Student: The target is a glyoxalase/bleomycin resistance protein/dioxygenase superfamily protein from Bacteroidota.

Target sequence: MSRIPEAITFFETHFGFTCVEVKGDAALAVLRGADGFILVLMRAKEQPLYPKFFHIGFLQQDAAAVDYIFEQLNNDPALQPEKPGKIRDTYGFYFYFDTLMIEISCPQPV

Starting minibinder: MKKLLSLSKSYHTLTAELDDDNDIQIEIRPKKSNVFIHFAVSLNDKNEVEVDGGPGLNIPPGSIMPKDEFLERLKRI

The two are predicted to dock like this:
Amino acid sequence: MSRIPEAITFFETHFGFTCVEVKGDAALAVLRGADGFILVLMRAKEQPLYPKFFHIGFLQQDAAAVDYIFEQLNNDPALQPEKPGKIRDTYGFYFYFDTLMIEISCPQPV
Amino acid sequence: MKKLLSLSKSYHTLTAELDDDNDIQIEIRPKKSNVFIHFAVSLNDKNEVEVDGGPGLNIPPGSIMPKDEFLERLKRI
């Protein structure tokens, strides 16, 4: 990831992270989620080899939460999220931040 | 989708499911977070998995191994 300061702001703004440490002139940043999850962002000189369909996801409570996040992200022309829809057994959407694919989804109602 | 693994470990769950396109979809979910990791590997017509890398896997990219061997390695994540 080559845009560590922008990534810090992005995850703090949209996903409730708090940046708790920055090292090496922003070569590494440690973010903590409200639930205690630790996300470490590291600068890479070369794009890492990702497995097929690699992504991280943020599971939401319901479709309204998914739709709200979609609308917030869709206001940024750089992100261009896909419209929410069926993802196997969930309702959600994908987008890219830099080269990282991110899924926002919820369990489908019965 | 065909369930191949459904594991609940101390700090996370791991599921592996075979889809209709012969991809094994893998999800790792920490138990105390709404964050998850997803990736897949392709199953070929020899019942072998073609691996292009993966989180926590110590497997060189481009490796090929039997499906059951790969599933055993997943159990160790």
């Amino acid at each position: 990831m080559s845009r560590i300061p922008e990534a810090i702001t992005f995850f703090e703004t949209h996903f409730g992270f708090t940046c708790v440490e920055v090292k090496g002139d922003a070569a590494l940043a440690v973010l903590r989620g409200a639930d205690g999850f630790i996300l470490v962002l590291m600068r890479a000189k070369e794009q890492p080899l990702y497995p097929k369909f690699f992504h991280i996801g943020f599971l939401q409570q319901d479709a309204a939460a998914v739709d709200y996040i979609f609308e917030q992200l869709n206001n940024d022309p750089a992100l261009q999220p896909e419209k929410p829809g069926k993802i196997r057994d969930t309702y959600g959407f994908y987008f890219y931040f830099d080269t990282l694919m991110i899924e926002i989804s919820c369990p489908q109602p019965v | 989708m065909k369930k191949l693994l459904s594991l609940s470990k101390s700090y996370h769950t791991l599921t592996a499911e075979l889809d209709d396109d012969n991809d094994i979809q893998i999800e790792i979910r920490p138990k105390k977070s709404n964050v998850f990791i997803h990736f897949a590997v392709s199953l070929n017509d020899k019942n072998e998995v073609e691996v292009d890398g993966g989180p926590g896997l110590n497997i060189p990219p481009g490796s090929i191994m039997p499906k059951d061997e790969f599933l055993e390695r997943l159990k160790r994540i």

All structures, and all verdicts on whether binding grows, weakens or holds, are computed rather than measured.

What does the binder substitution D52E do?

Tutor: Predicted binding is unchanged. The binder's loop residue Asp52 only grazes target Leu49, Tyr50 and Pro51, and Glu52 grazes just Leu49. The longer side chain keeps its charge but finds no partner, so the starting design remains the incumbent.

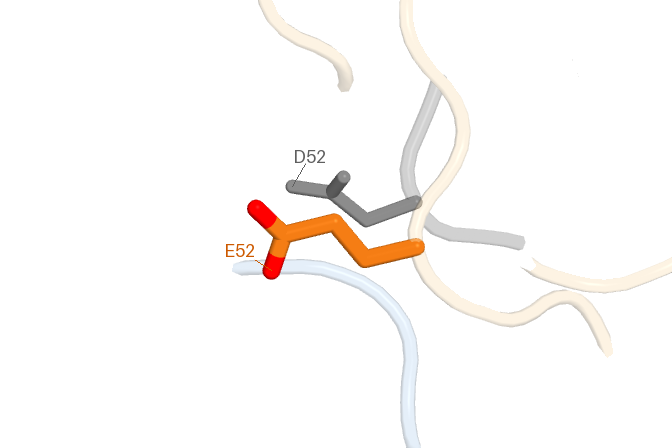
D52E, with the old side chain gray and the new one orange; target residues, blue in these close-ups, are too distant to appear here. Only one of the repeated predictions is pictured each time, with dashes for its possible hydrogen bonds; the description keeps to bonds found in a majority of the models.

Student: What about A40E, in the binder's fourth strand?

Tutor: It is computed to be neutral. Ala40 makes a backbone hydrogen bond with target Lys52 and rests against target Phe53. Glu40 keeps both and adds packing and a salt bridge with Lys52, while binder His38 gains a hydrogen bond to target Arg88. The cost of taking charged groups out of water may cancel these gains. Ala40 stays.

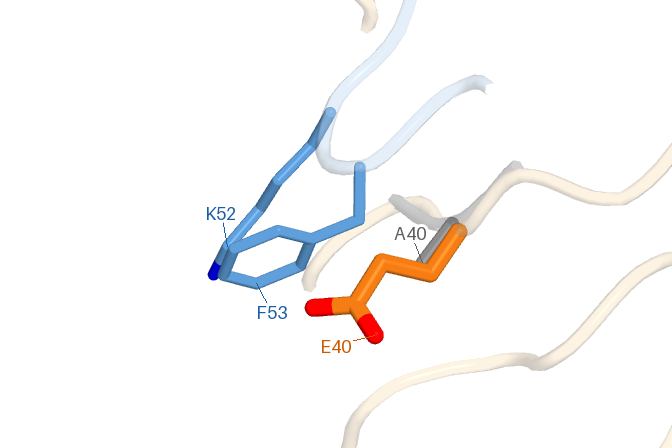
A40E beside target Lys52 and Phe53.

Student: And D23E, in the third strand?

Tutor: This variant ties with the incumbent in predicted binding. Binder Asp23 already forms a salt bridge with target Lys52, which Glu23 preserves while adding some packing on that lysine. Either acid seems able to reach it, and the aspartate is kept.

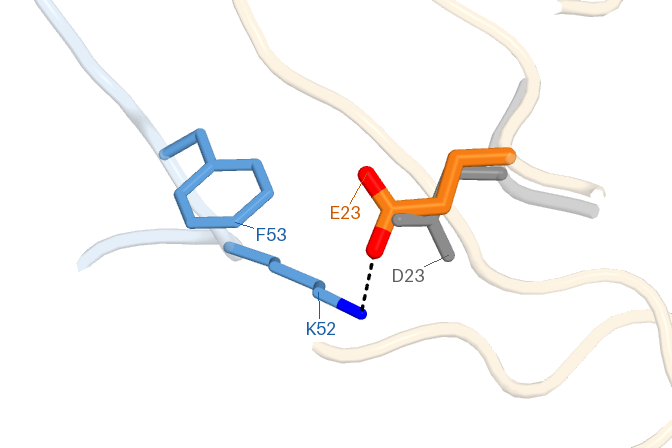
D23E with target Lys52 and Phe53.

Student: How does the loop substitution G53P fare?

Tutor: It makes no appreciable computed difference. Like the binder's glycine, the proline only brushes target Pro51. Proline restricts the backbone, but any stiffening brings no evident benefit.

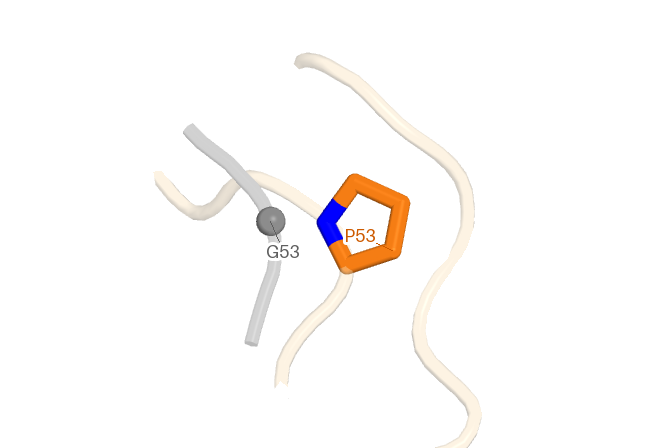
G53P, with no target residue near enough to draw.

Student: What happens with K32T, in another loop?

Tutor: Predicted binding holds steady. Binder Lys32 has only glancing contact with target Asp35, as does Thr32. Despite the opposite charges, the lysine forms no salt bridge there, so there is probably little to lose.

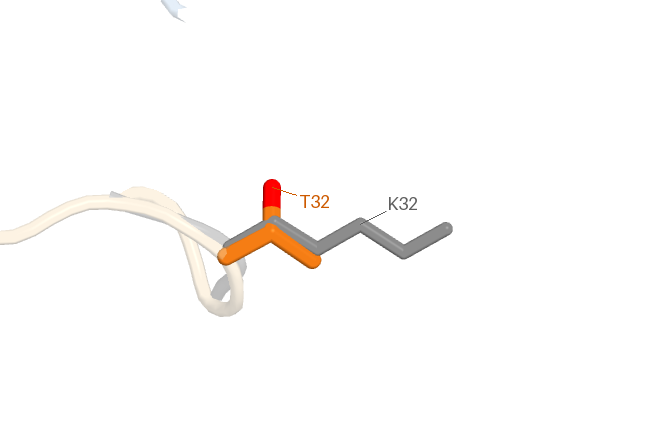
K32T, with no target residue in drawing range.

Student: And K32M at the same position?

Tutor: That is also computed to be neutral. Methionine is long and flexible like lysine, but uncharged, and it too merely skims target Asp35. Neither replacement is carried forward.

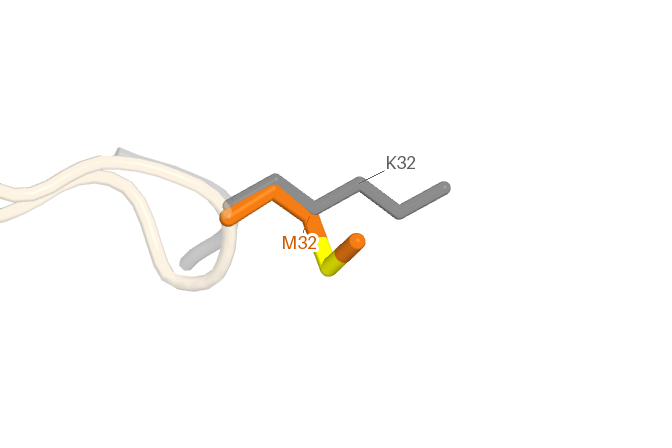
K32M, with the target too distant to show.

Student: What does G53L do?

Tutor: It leaves predicted binding about where it was. Binder Leu53 lies against target Leu49, Tyr50 and Pro51, whereas glycine hardly reached Pro51. A nonpolar side chain suits that patch, but losing glycine's backbone freedom may offset the added contact.

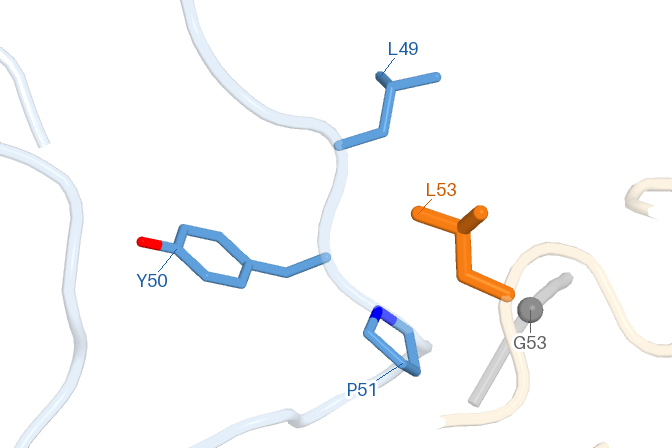
G53L alongside target Leu49, Tyr50 and Pro51.

Student: How about a charge there, with G53E?

Tutor: The prediction is again a tie. Binder Glu53 settles against target Leu49 and Tyr50, and binder Pro55 now meets target Pro51. The position seems to tolerate quite different chemistry without rewarding it, and Gly53 stays.

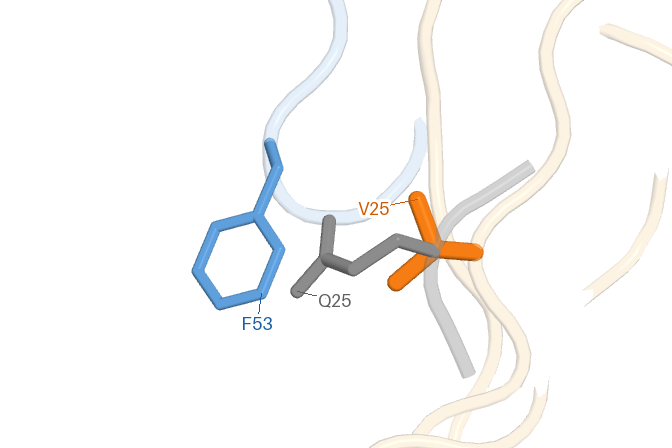
G53E near target Leu49, Tyr50 and Pro51.

Student: What of Q25V, in the third strand?

Tutor: Computed binding is essentially the same. Binder Gln25 only just reaches target Phe53, and the shorter valine has no lasting contact with the target. This suggests that the glutamine contributes little, though it remains in the incumbent.

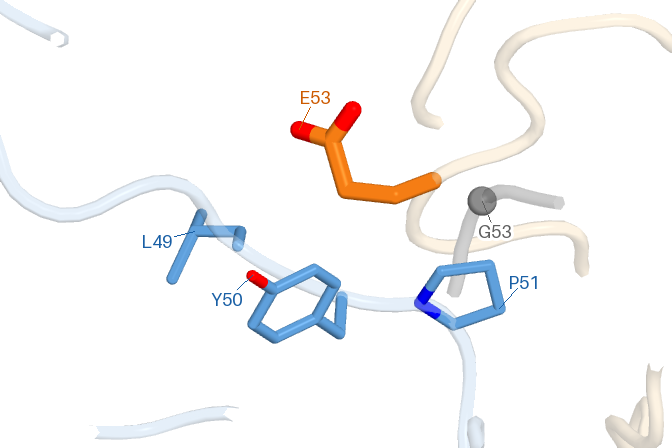
Q25V shown with target Phe53.

Student: And V35I, in the fourth strand?

Tutor: It is computed to be neither favorable nor unfavorable. Binder Val35 nestles against target Phe37 and Phe58, and isoleucine reaches target Phe17 as well. Both branched, nonpolar side chains appear to suit this aromatic patch. The starting design is still the incumbent.

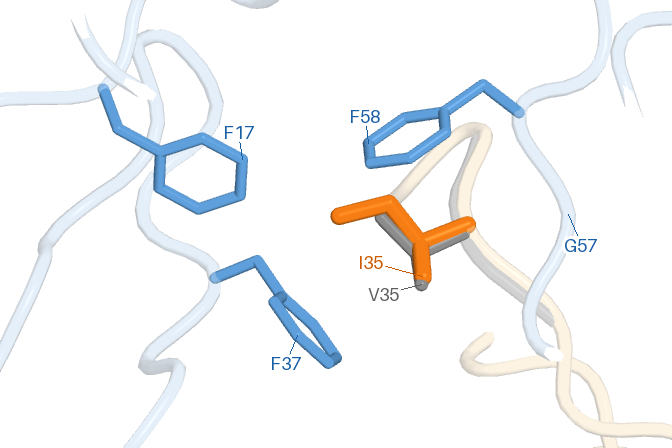
V35I among target Phe17, Phe37, Gly57 and Phe58.

Student: What does the loop substitution P55I do?

Tutor: Predicted binding is stronger, and this variant becomes the incumbent. Binder Pro55 had faint contact with target Phe54, whereas Ile55 sits against target Pro51. Binder Asp52 gains a hydrogen bond to the backbone of target Lys52, and binder Gly54 pairs backbone to backbone with target Leu49, although binder Ile37 loses its packing on Phe54.

Removing proline's ring may let the loop settle more closely along the target. Reaching Pro51 is probably only part of the explanation, since Pro55 does so in the G53E variant without benefit.

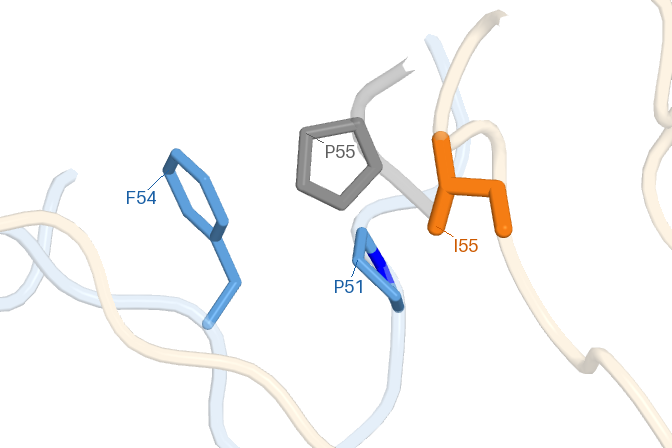
P55I with target Pro51 and Phe54.

Student: How does Q25H do on that background?

Tutor: It is computed to be favorable and joins P55I in the incumbent. Where glutamine only grazed target Phe53, binder His25 packs against it, and binder Asp23 now does too. Histidine's flat ring plausibly fits the phenyl ring better than flexible glutamine or short valine.

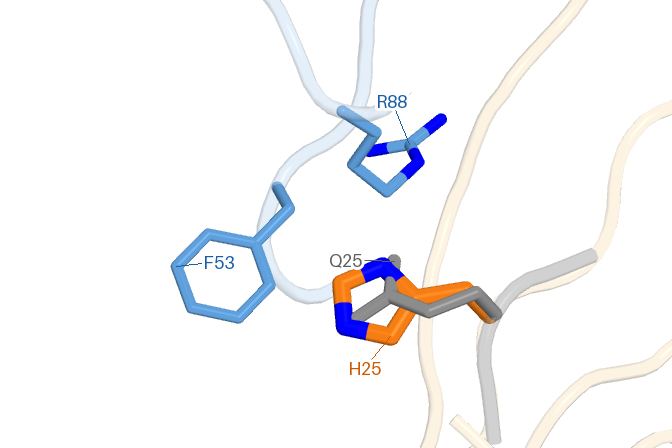
Q25H beside target Phe53 and Arg88.

Student: What about G53R?

Tutor: Predicted binding is level with the incumbent's, so glycine stays. Binder Arg53 turns light contact with target Leu49, Tyr50 and Pro51 into real packing and hydrogen-bonds to the Tyr50 backbone. Binder Ile37 also regains target Phe54. However, the hydrogen bonds that arrived with P55I disappear, as does binder Pro61's packing on Leu49. The loop apparently trades one set of contacts for another.

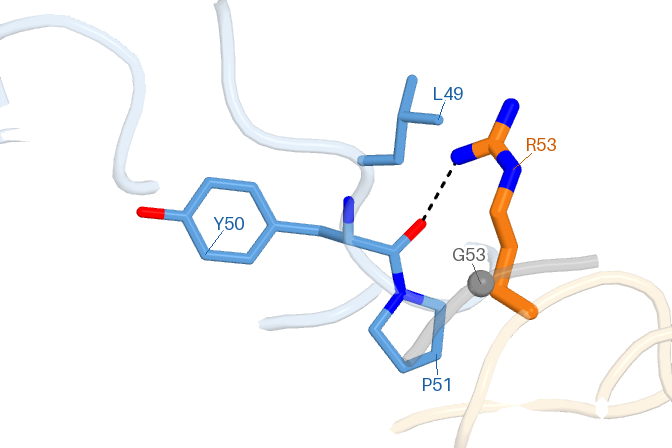
G53R with target Leu49, Tyr50 and Pro51.

Student: And F36N, in the fourth strand?

Tutor: The substitution is computed to be neutral and is not kept. Binder Asn36 loses phenylalanine's contact with target Glu103 but retains the packing and backbone hydrogen bond with target Gly57. Strand pairing probably matters more here than the ring does.

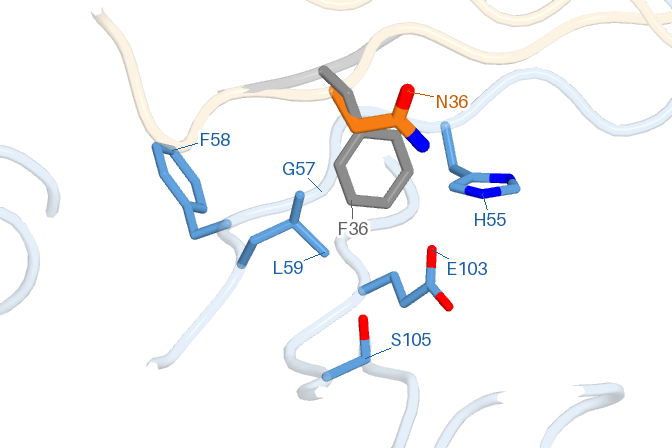
F36N amid target His55, Gly57, Phe58, Leu59, Glu103 and Ser105.

Student: How does A40Y fare?

Tutor: Predicted binding is weaker, so Ala40 stays. Tyrosine keeps the backbone hydrogen bond with target Lys52 and the packing on Lys52 and Phe53, but its neighbors suffer. Binder Asp23 stops packing on both, and binder His25 leaves Phe53 for target Arg88. New contacts from binder Phe36 and Ile37 do not compensate. Since glutamate was tolerated here, albeit before His25 was present, the bulky ring may be crowding its neighbors off Phe53.

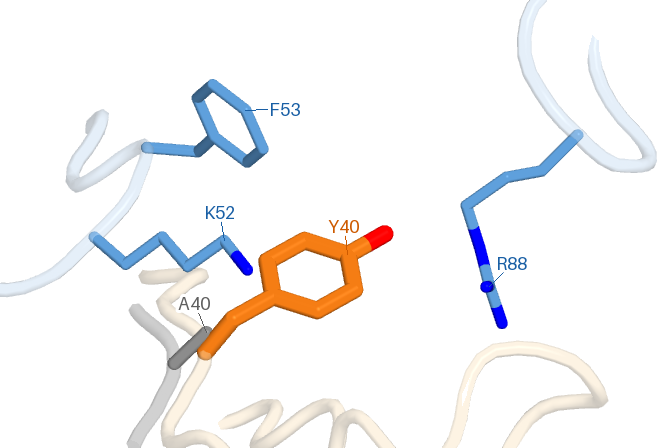
A40Y near target Lys52, Phe53 and Arg88.

Student: What does K32G do?

Tutor: This variant is computed to be favorable and becomes the incumbent. The contacts do not explain why, as binder Gly32 merely brushes target Asp35, just as lysine did. Threonine and methionine were neutral in the starting design, so removing the charge seems insufficient. Glycine may allow a loop conformation that the others disfavor.

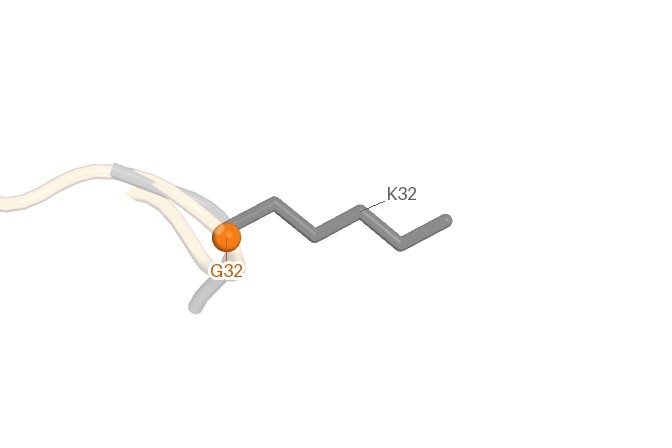
K32G, with no target residue close enough to appear.

Student: Which design is best overall?

Tutor: The one carrying Q25H, K32G and P55I. Its predicted binding is far stronger than the starting design's, and its interface is modelled with confidence.

Its sequence is: MKKLLSLSKSYHTLTAELDDDNDIHIEIRPKGSNVFIHFAVSLNDKNEVEVDGGIGLNIPPGSIMPKDEFLERLKRI

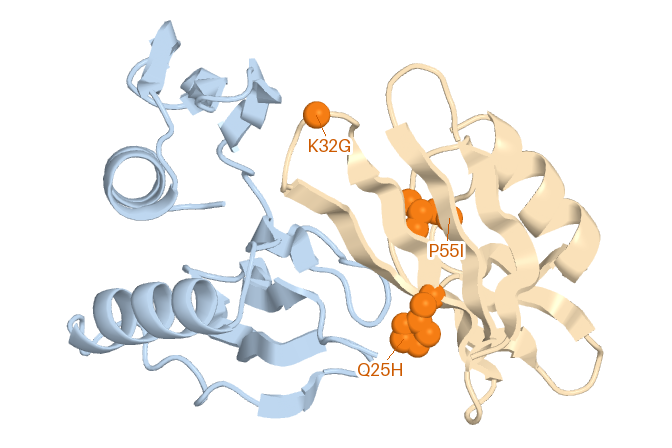
The final complex, with the target pale blue, the binder pale orange and the side chains that differ from the start as orange spheres.

Student: So what does this target want from a binder?

Tutor: The predictions favor a strand laid along the target's backbone, with binder Asn34, Phe36, His38 and Ala40 hydrogen-bonded to target Leu59, Gly57, His55 and Lys52, respectively. Nonpolar side chains support it: valine or isoleucine at binder position 35 against target Phe37 and Phe58, and binder Phe39 against target Pro51 and Phe54. An acid at binder position 23 pairs with target Lys52.

Around that core, they favor histidine at binder position 25 against target Phe53, isoleucine at 55 against target Pro51, and glycine at 32. Larger side chains at binder position 53 bring no predicted gain, even when they add contacts. They disfavor tyrosine at binder position 40, where a small residue appears to leave room for its neighbors to reach target Phe53.